The target is a pyridoxamine 5'-phosphate oxidase N-terminal domain-containing protein from the Terrabacteria group.

Target sequence: MTLATGQVTPLADNHRQNPHQEMTTMLDPDVRRVLDGTPIAHLASVLPDGAPHSVPVWIGTHGDHVVILTGPGSRKARNLRRDPRVALSLTPADNPFQPVILRGRIVEWLEGDAAWEIVDRISTKYIGGPYSREEQRVVALIEPDRQSVG

Starting minibinder: SEEERKEAEIAALAAEVRVLYAEVEARGGKRARRVMPEVFHIMIEVNDMPDLDEKIKLAERALRVDKR

Structure prediction before any mutation:
């Protein structure tokens, strides 16, 4: 299924003389709103043989990066450490007819206190409280290079 | 084999999680709004984890979410 030019979303901007919108890494305000809610988010990564892998994730923002948390031994983490290319498909909690589509790449992995601050922020929006410390979690920072709202 | 035993244990835990999830969903309310997304998240992590010992640990955590 091919989305139109759907990885680039026009920004609402009263100062609009922004011919390089699709080259910017800034998050569109509508995209940010969805990411900062509790969307159903699916993350695509590349398997060692080049095939696609797709799984749901909890998701959020940190600055202009999209962030996910995961166990460091998960399939997605192994895939993304080898090949940082990522695609995301999000269904907003309050508007399933306007999916958010993102493409980008991992630019940083966080561990320790910096990661857990982000993990707890994501957890709090999804479940109202901090994340369990029973297993190790890491955070991937994703720099977007395409974004759209359907 | 040990691998087969662990896979069977994971399947049994997942079945228990599904029963718990359905029971929580049927009760509804404020508790369901916390428990269901937490259980869902843990189980998607289980499904994306290759290591069988880690899958067991995660699935066991899912069963404990409603006990808090």
């Amino acid at each position: 299924m091919t989305l139109a030019t759907g990885q680039v979303t026009p920004l609402a901007d009263n100062h609009r003389q922004n011919p390089h919108q699709e080259m910017t890494t800034m998050l569109d305000p509508d995209v940010r709103r969805v990411l900062d809610g509790t969307p159903i988010a699916h993350l695509a990564s590349v398997l060692p043989d080049g095939a696609p892998h797709s799984v749901p994730v909890w998701i959020g923002t940190h600055g202009d990066h999209v962030v996910i948390l995961t166990g460091p031994g998960s399939r997605k983490a192994r895939n993304l450490r080898r090949d940082p290319r990522v695609a995301l498909s999000l269904t907003p909690a309050d508007n399933p007819f306007q999916p958010v589509i993102l493409r980008g790449r991992i630019v940083e992995w966080l561990e320790g206190d910096a990661a857990w601050e982000i993990v707890d922020r994501i957890s709090t929006k999804y479940i109202g409280g901090p994340y369990s410390r029973e297993e190790q979690r890491v955070v991937a920072l994703i720099e977007p290079d395409r974004q759209s709202v359907g | 084999s040990e691998e087969e035993r662990k896979e069977a244990e994971i399947a049994a835990l997942a079945a228990e999680v599904r029963v718990l999830y359905a029971e929580v969903e049927a009760r509804g309310g404020k508790r369901a709004r916390r428990v269901m997304p937490e259980v869902f998240h843990i189980m998607i992590e289980v499904n994306d984890m290759p290591d069988l010992d880690e899958k067991i640990k995660l699935a066991e955590r899912a069963l404990r979410v409603d006990k808090r």

All structures and binding changes described here are computational predictions, not experimental observations.

## Mutant 1: R34Y

Arg34, on the binder's second helix, only grazes the target's Ile127. With tyrosine in its place, the mutant ranks far lower than the starting design, which remains the reference. The binder can no longer be placed on the target with confidence. So light a contact hardly explains so large a loss, though a rigid aromatic ring may be difficult to accommodate here.

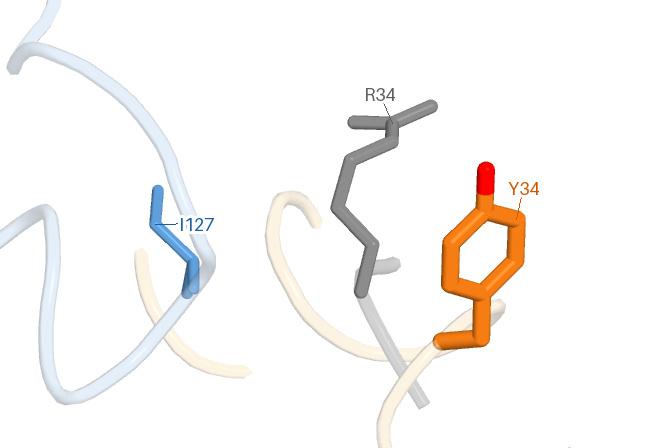
Close-up of R34Y beside target Ile127, with the old side chain in gray, the new one in orange and the target in blue. In every panel, a dashed line is a polar contact in that particular model; the text counts only contacts that most of the models share.

## Mutant 2: P50K

The binder's Pro50 lies in the loop after helix 2, resting against Ser74, Arg75 and Arg78 of the target. Lysine here is predicted to be very harmful, and no reliable bound arrangement emerges. The substitution both frees the backbone and brings a positive charge toward the target's arginines, and either could be responsible.

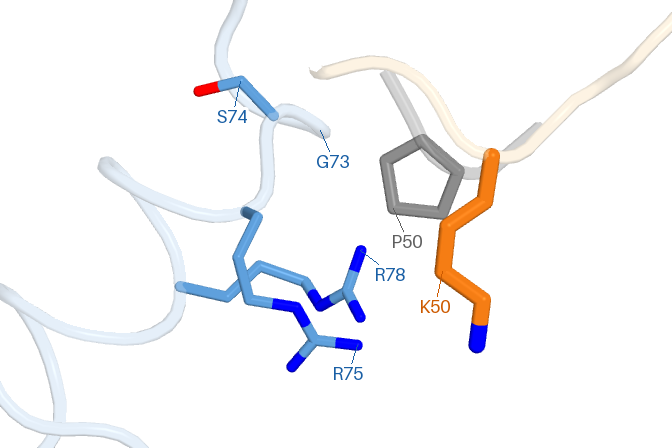
P50K with target residues Gly73, Ser74, Arg75 and Arg78.

## Mutant 3: P37A

Pro37 sits within binder helix 2 and leans on target Ile127. Changing it to alanine brings a large predicted gain, and this mutant becomes the reference.

Ala37 itself just brushes the target's Trp58, Tyr126 and Ile127, but a turn further along, binder Phe40 now meets target Ile40. Proline cannot donate a backbone hydrogen bond, so its removal probably lets the helix settle more regularly against this hydrophobic surface.

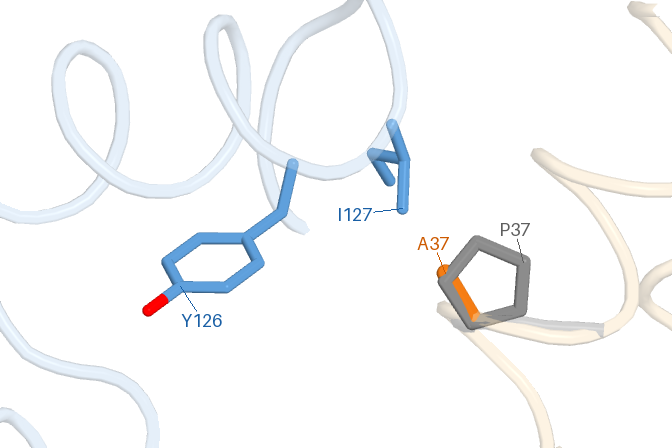
P37A beside the target's Tyr126 and Ile127.

## Mutant 4: E45T

From binder helix 2, Glu45 hydrogen-bonds to the backbone of target Gly71 and forms a salt bridge with target Lys76. The threonine mutant scores far below the reference, and its position on the target is uncertain. Threonine is uncharged and presumably too short to reach these partners, and its branched side chain is also less suited to a helix.

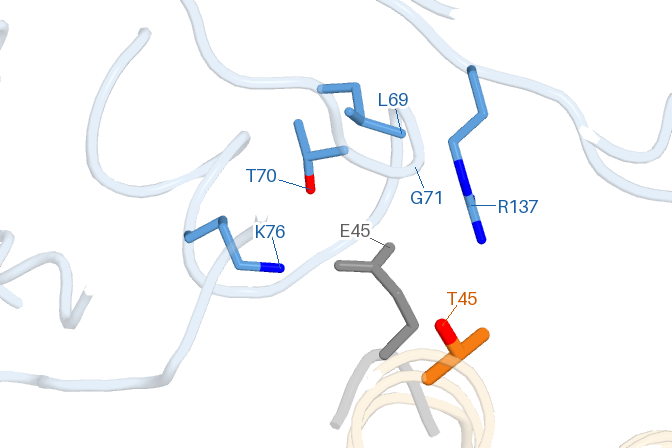
E45T among target residues Leu69, Thr70, Gly71, Lys76 and Arg137.

## Mutant 5: L58K

Leu58, on binder helix 3, lies against the target's Glu135. Lysine at this position is expected to reduce affinity, so leucine stays.

Lys58 keeps the contact and adds a salt bridge to Glu135, while binder Asn47 gains a backbone hydrogen bond to target Arg75. However, like charges now approach each other: binder Lys58, Glu45 and Lys55 lie near target Arg137, Glu135 and Arg75, respectively. Binder Pro50 also loses touch with target Ser74. These costs seem to outweigh the new bonds, even though binder Arg61 is no longer close to target Arg137.

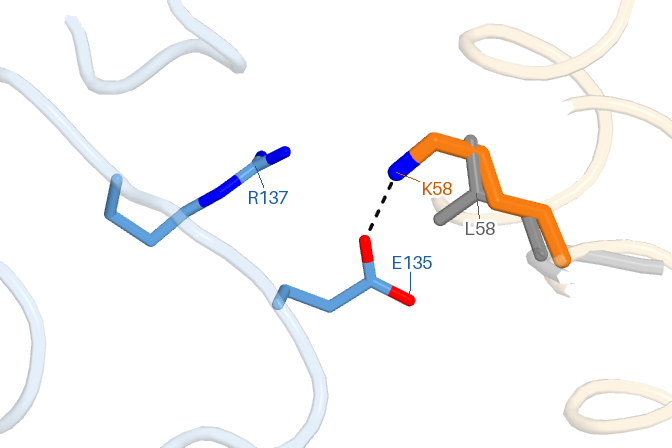
L58K with the target's Glu135 and Arg137.

## Mutant 6: E38K

This substitution reverses the charge of Glu38, a residue of binder helix 2 that contacts target Ile127. The result is a large predicted loss. Lys38 still reaches Ile127, but binder Phe40 parts from target Ile40, and binder Arg61 no longer rests against target Ser132. The local contact does not explain the loss, although the distant changes suggest that the whole binder shifts.

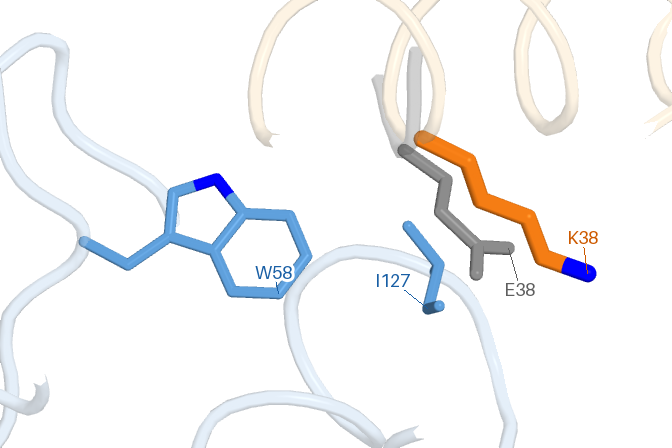
E38K near target Trp58 and Ile127.

## Mutant 7: A12R

Ala12 belongs to the binder's first helix and has no lasting contact with the target. Arginine is predicted to be harmless but no help, and it is not carried forward. It finds no steady partner either, which suggests that this position lies outside the interface.

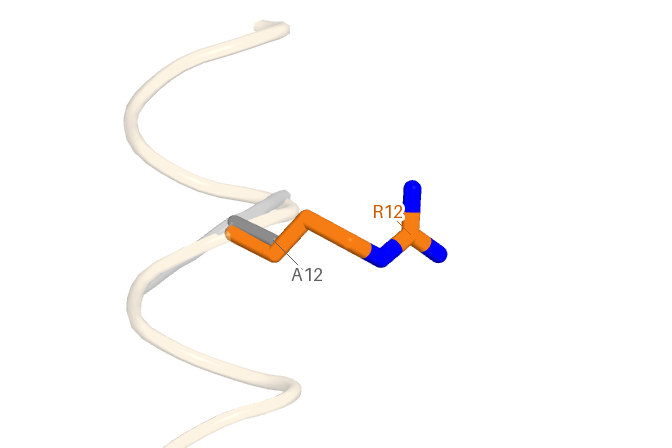
A12R, with no target residue near enough to be drawn.

## Mutant 8: M49D

Met49, in the binder loop after helix 2, lies across the target's Gly73 and Ser74. The aspartate mutant ranks about level with the reference, which is retained. Asp49 trades that packing for salt bridges with target Arg75 and Arg78 and a backbone hydrogen bond to Arg78. Surface charges must shed water to pair up, so the new bonds may only repay what the methionine provided.

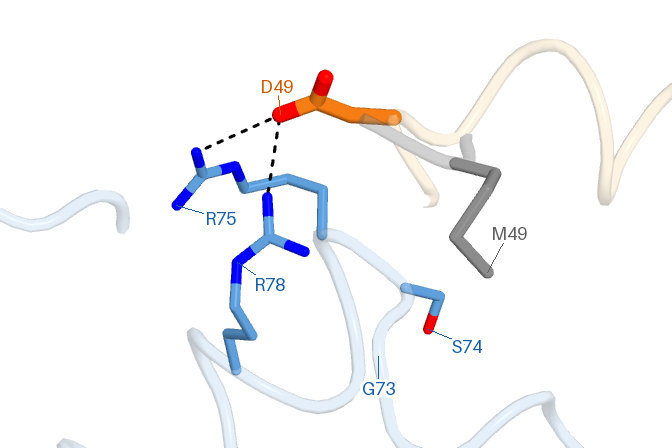
M49D with target residues Gly73, Ser74, Arg75 and Arg78.

## Mutant 9: A37M

The alanine now at binder position 37 makes only glancing contact with target Trp58, Tyr126 and Ile127. Methionine ranks higher, and the mutant takes over as the reference.

Met37 nestles against those same residues and also reaches target Ile40. Its long, flexible, nonpolar side chain is comfortable in a helix, so it likely preserves the benefit of removing proline while filling hydrophobic space that alanine leaves open.

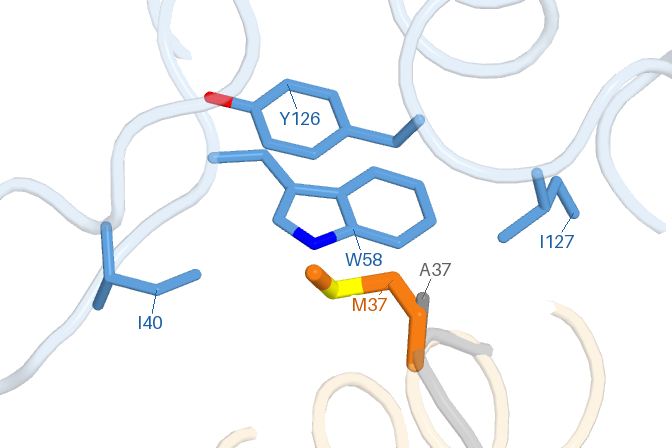
A37M among the target's Ile40, Trp58, Tyr126 and Ile127.

## Mutant 10: E54G

Glu54, on binder helix 3, has no consistent partner on the target. With glycine there, the design scores below the reference. Gly54 makes no steady contact either, yet binder Glu45 loses its hydrogen bond to the backbone of target Gly71, and binder Met49 comes away from target Ser74. Glycine may loosen the helix and thereby disturb the neighboring loop and the end of helix 2.

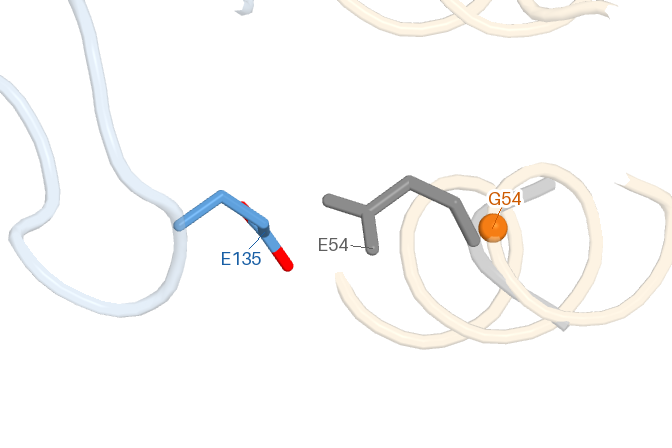
E54G shown with target Glu135.

## Mutant 11: M49D

Aspartate again replaces binder Met49, this time in the design carrying Met37, where Met49 still covers target Gly73 and Ser74. Predicted affinity is essentially unchanged, and methionine is kept.

Here Asp49 only skims Gly73 and Ser74, without the earlier salt bridges, and binder Pro50 loses contact with target Arg78. A similar outcome with different contacts suggests that neither side chain at position 49 is decisive.

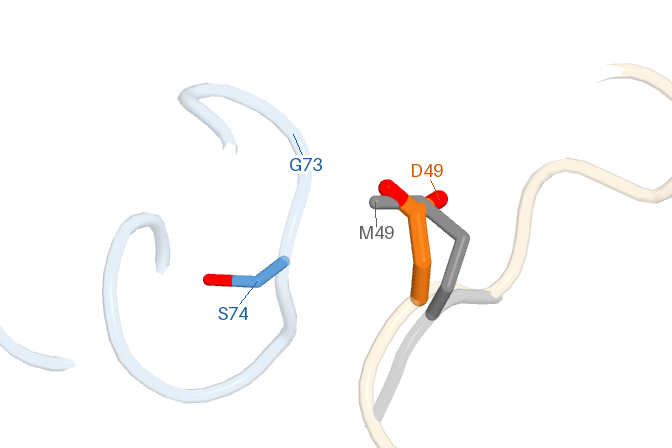
M49D beside target Gly73 and Ser74.

## Mutant 12: K30Q

Lys30 lies early in binder helix 2 and does not steadily engage the target. Glutamine brings neither a predicted gain nor a loss, so the reference stands. Gln30 is likewise unengaged, and the charge here appears to matter little.

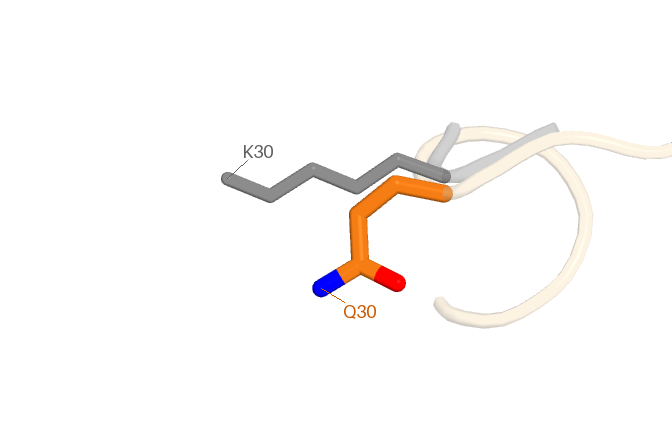
K30Q, with no target residue close enough to appear.

## Mutant 13: R34A

In the current reference, binder Arg34 rests against target Ile127. Trimming it to alanine is predicted to be harmless, though without an advantage it is not adopted. Ala34 maintains the contact with Ile127. Arginine's length and charge thus seem dispensable, and the earlier loss with tyrosine more likely reflects the added ring.

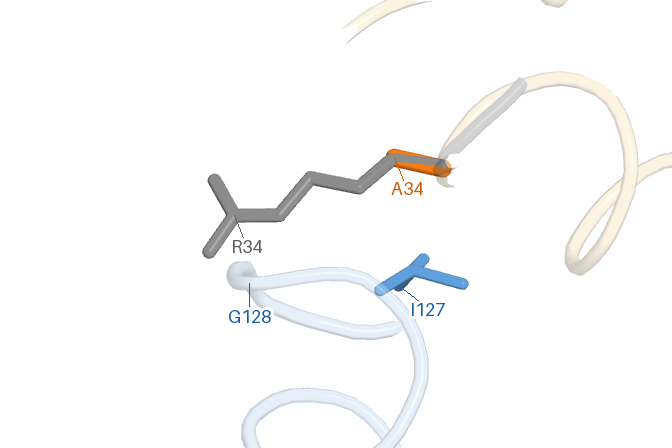
R34A with the target's Ile127 and Gly128.

## Mutant 14: D48Y

Asp48, at the end of binder helix 2, is tucked against target Val55, Arg75 and Lys76. It hydrogen-bonds to target His53 and to the backbone of Lys76, forms a salt bridge with that lysine, and shares a main-chain hydrogen bond with Arg75.

Tyrosine is expected to reduce affinity sharply, and the mutant yields no trustworthy complex. A bulky, neutral ring probably cannot fit this snug polar site or replace the bonds of a carboxylate.

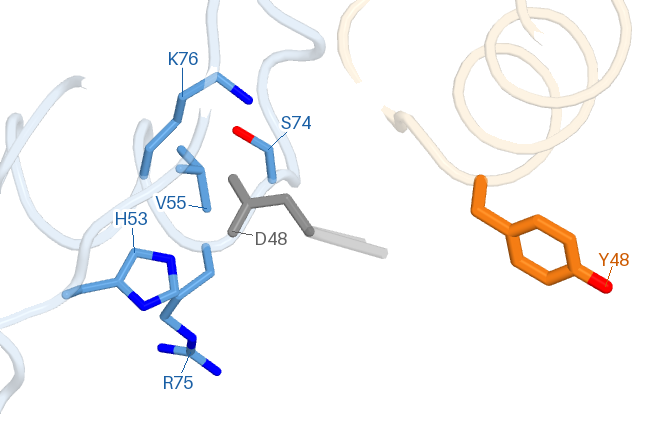
D48Y laid onto the earlier design's pose, with target His53, Val55, Ser74, Arg75 and Lys76.

## Mutant 15: R61N

Arg61 extends from binder helix 3 along target Ser132, Glu134 and Glu135, forming a salt bridge with Glu135 despite the nearby positive charge of target Arg137. Asparagine ranks far lower, leaving the binding geometry unresolved. The short, neutral amide likely lacks both the reach and the charge to hold this acidic loop.

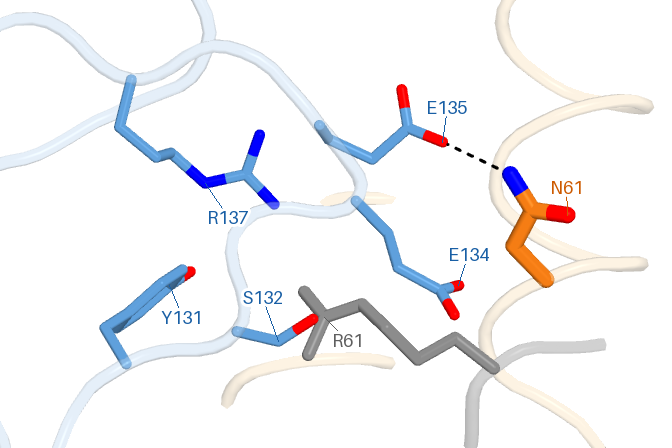
R61N with target residues Tyr131, Ser132, Glu134, Glu135 and Arg137.

## Mutant 16: I44S

Ile44, on binder helix 2, sits against the target's Pro56. Serine is predicted to be helpful, and the substitution is kept.

Ser44 has only faint contact with Pro56, and binder Pro50 loses target Arg78, but binder Glu45 now lies against target Thr70 and hydrogen-bonds to it. The benefit may therefore be indirect, with a smaller residue letting the neighboring glutamate seat more closely.

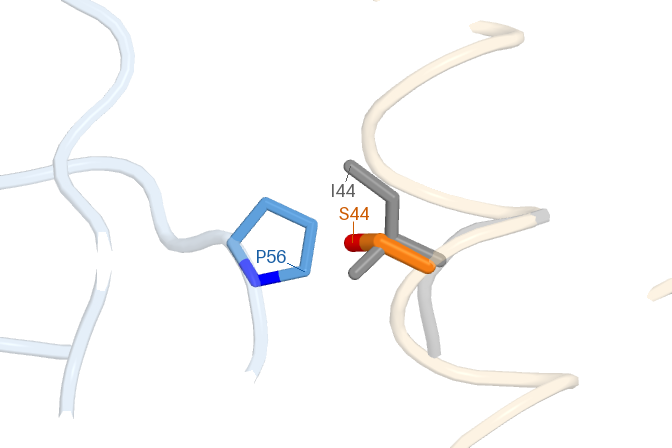
I44S beside target Pro56.

## What the target wants from a binder

The best design is mutant 16, which carries P37M+I44S relative to the starting design and ranks far higher than it.

Final sequence: SEEERKEAEIAALAAEVRVLYAEVEARGGKRARRVMMEVFHIMSEVNDMPDLDEKIKLAERALRVDKR

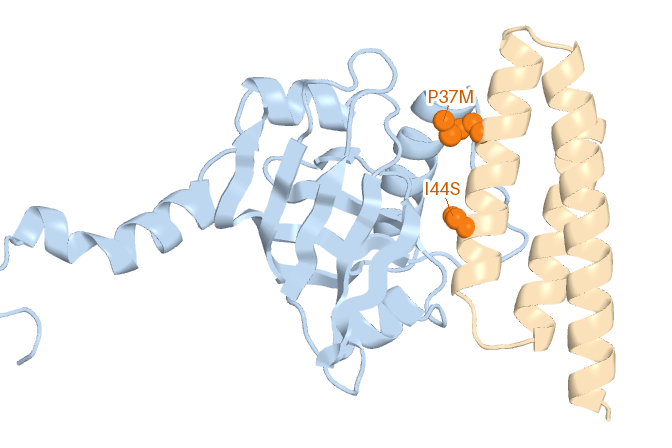
The whole final complex, with the target in pale blue, the binder in pale orange and the side chains that differ from the start as orange spheres.

In this confidently modelled interface, binder helix 2 does most of the work. At position 37, the predictions favor a helix-compatible hydrophobic residue long enough to reach the target's Ile40, Trp58, Tyr126 and Ile127, with methionine the best of those tried. Binder Phe40 contacts target Ile40 and Pro56, and binder His41 contacts target Trp58 and hydrogen-bonds to Tyr131, although neither position is tested by substitution. At binder position 44, small serine is preferred to isoleucine.

On the polar side, the predictions favor keeping the binder's carboxylates at 45 and 48. Both pair with target Lys76, and Glu45 also bridges to target Arg137 in the final design. Binder Pro50 suits the surface at target Ser74 and Arg75, while the long, positive Arg61 suits the target loop bearing Glu134 and Glu135, alongside binder Leu58 and Arg64.

The predictions argue against proline at binder position 37, glycine at 54, tyrosine at 34 or 48, short neutral residues at 45 or 61, and lysine at 38, 50 or 58. They are indifferent to A12R, K30Q, R34A and M49D. Adding a salt bridge is not enough for a predicted gain on this surface of mixed charge; the favored design keeps its charged anchors and appears to fit helix 2 more closely to the target.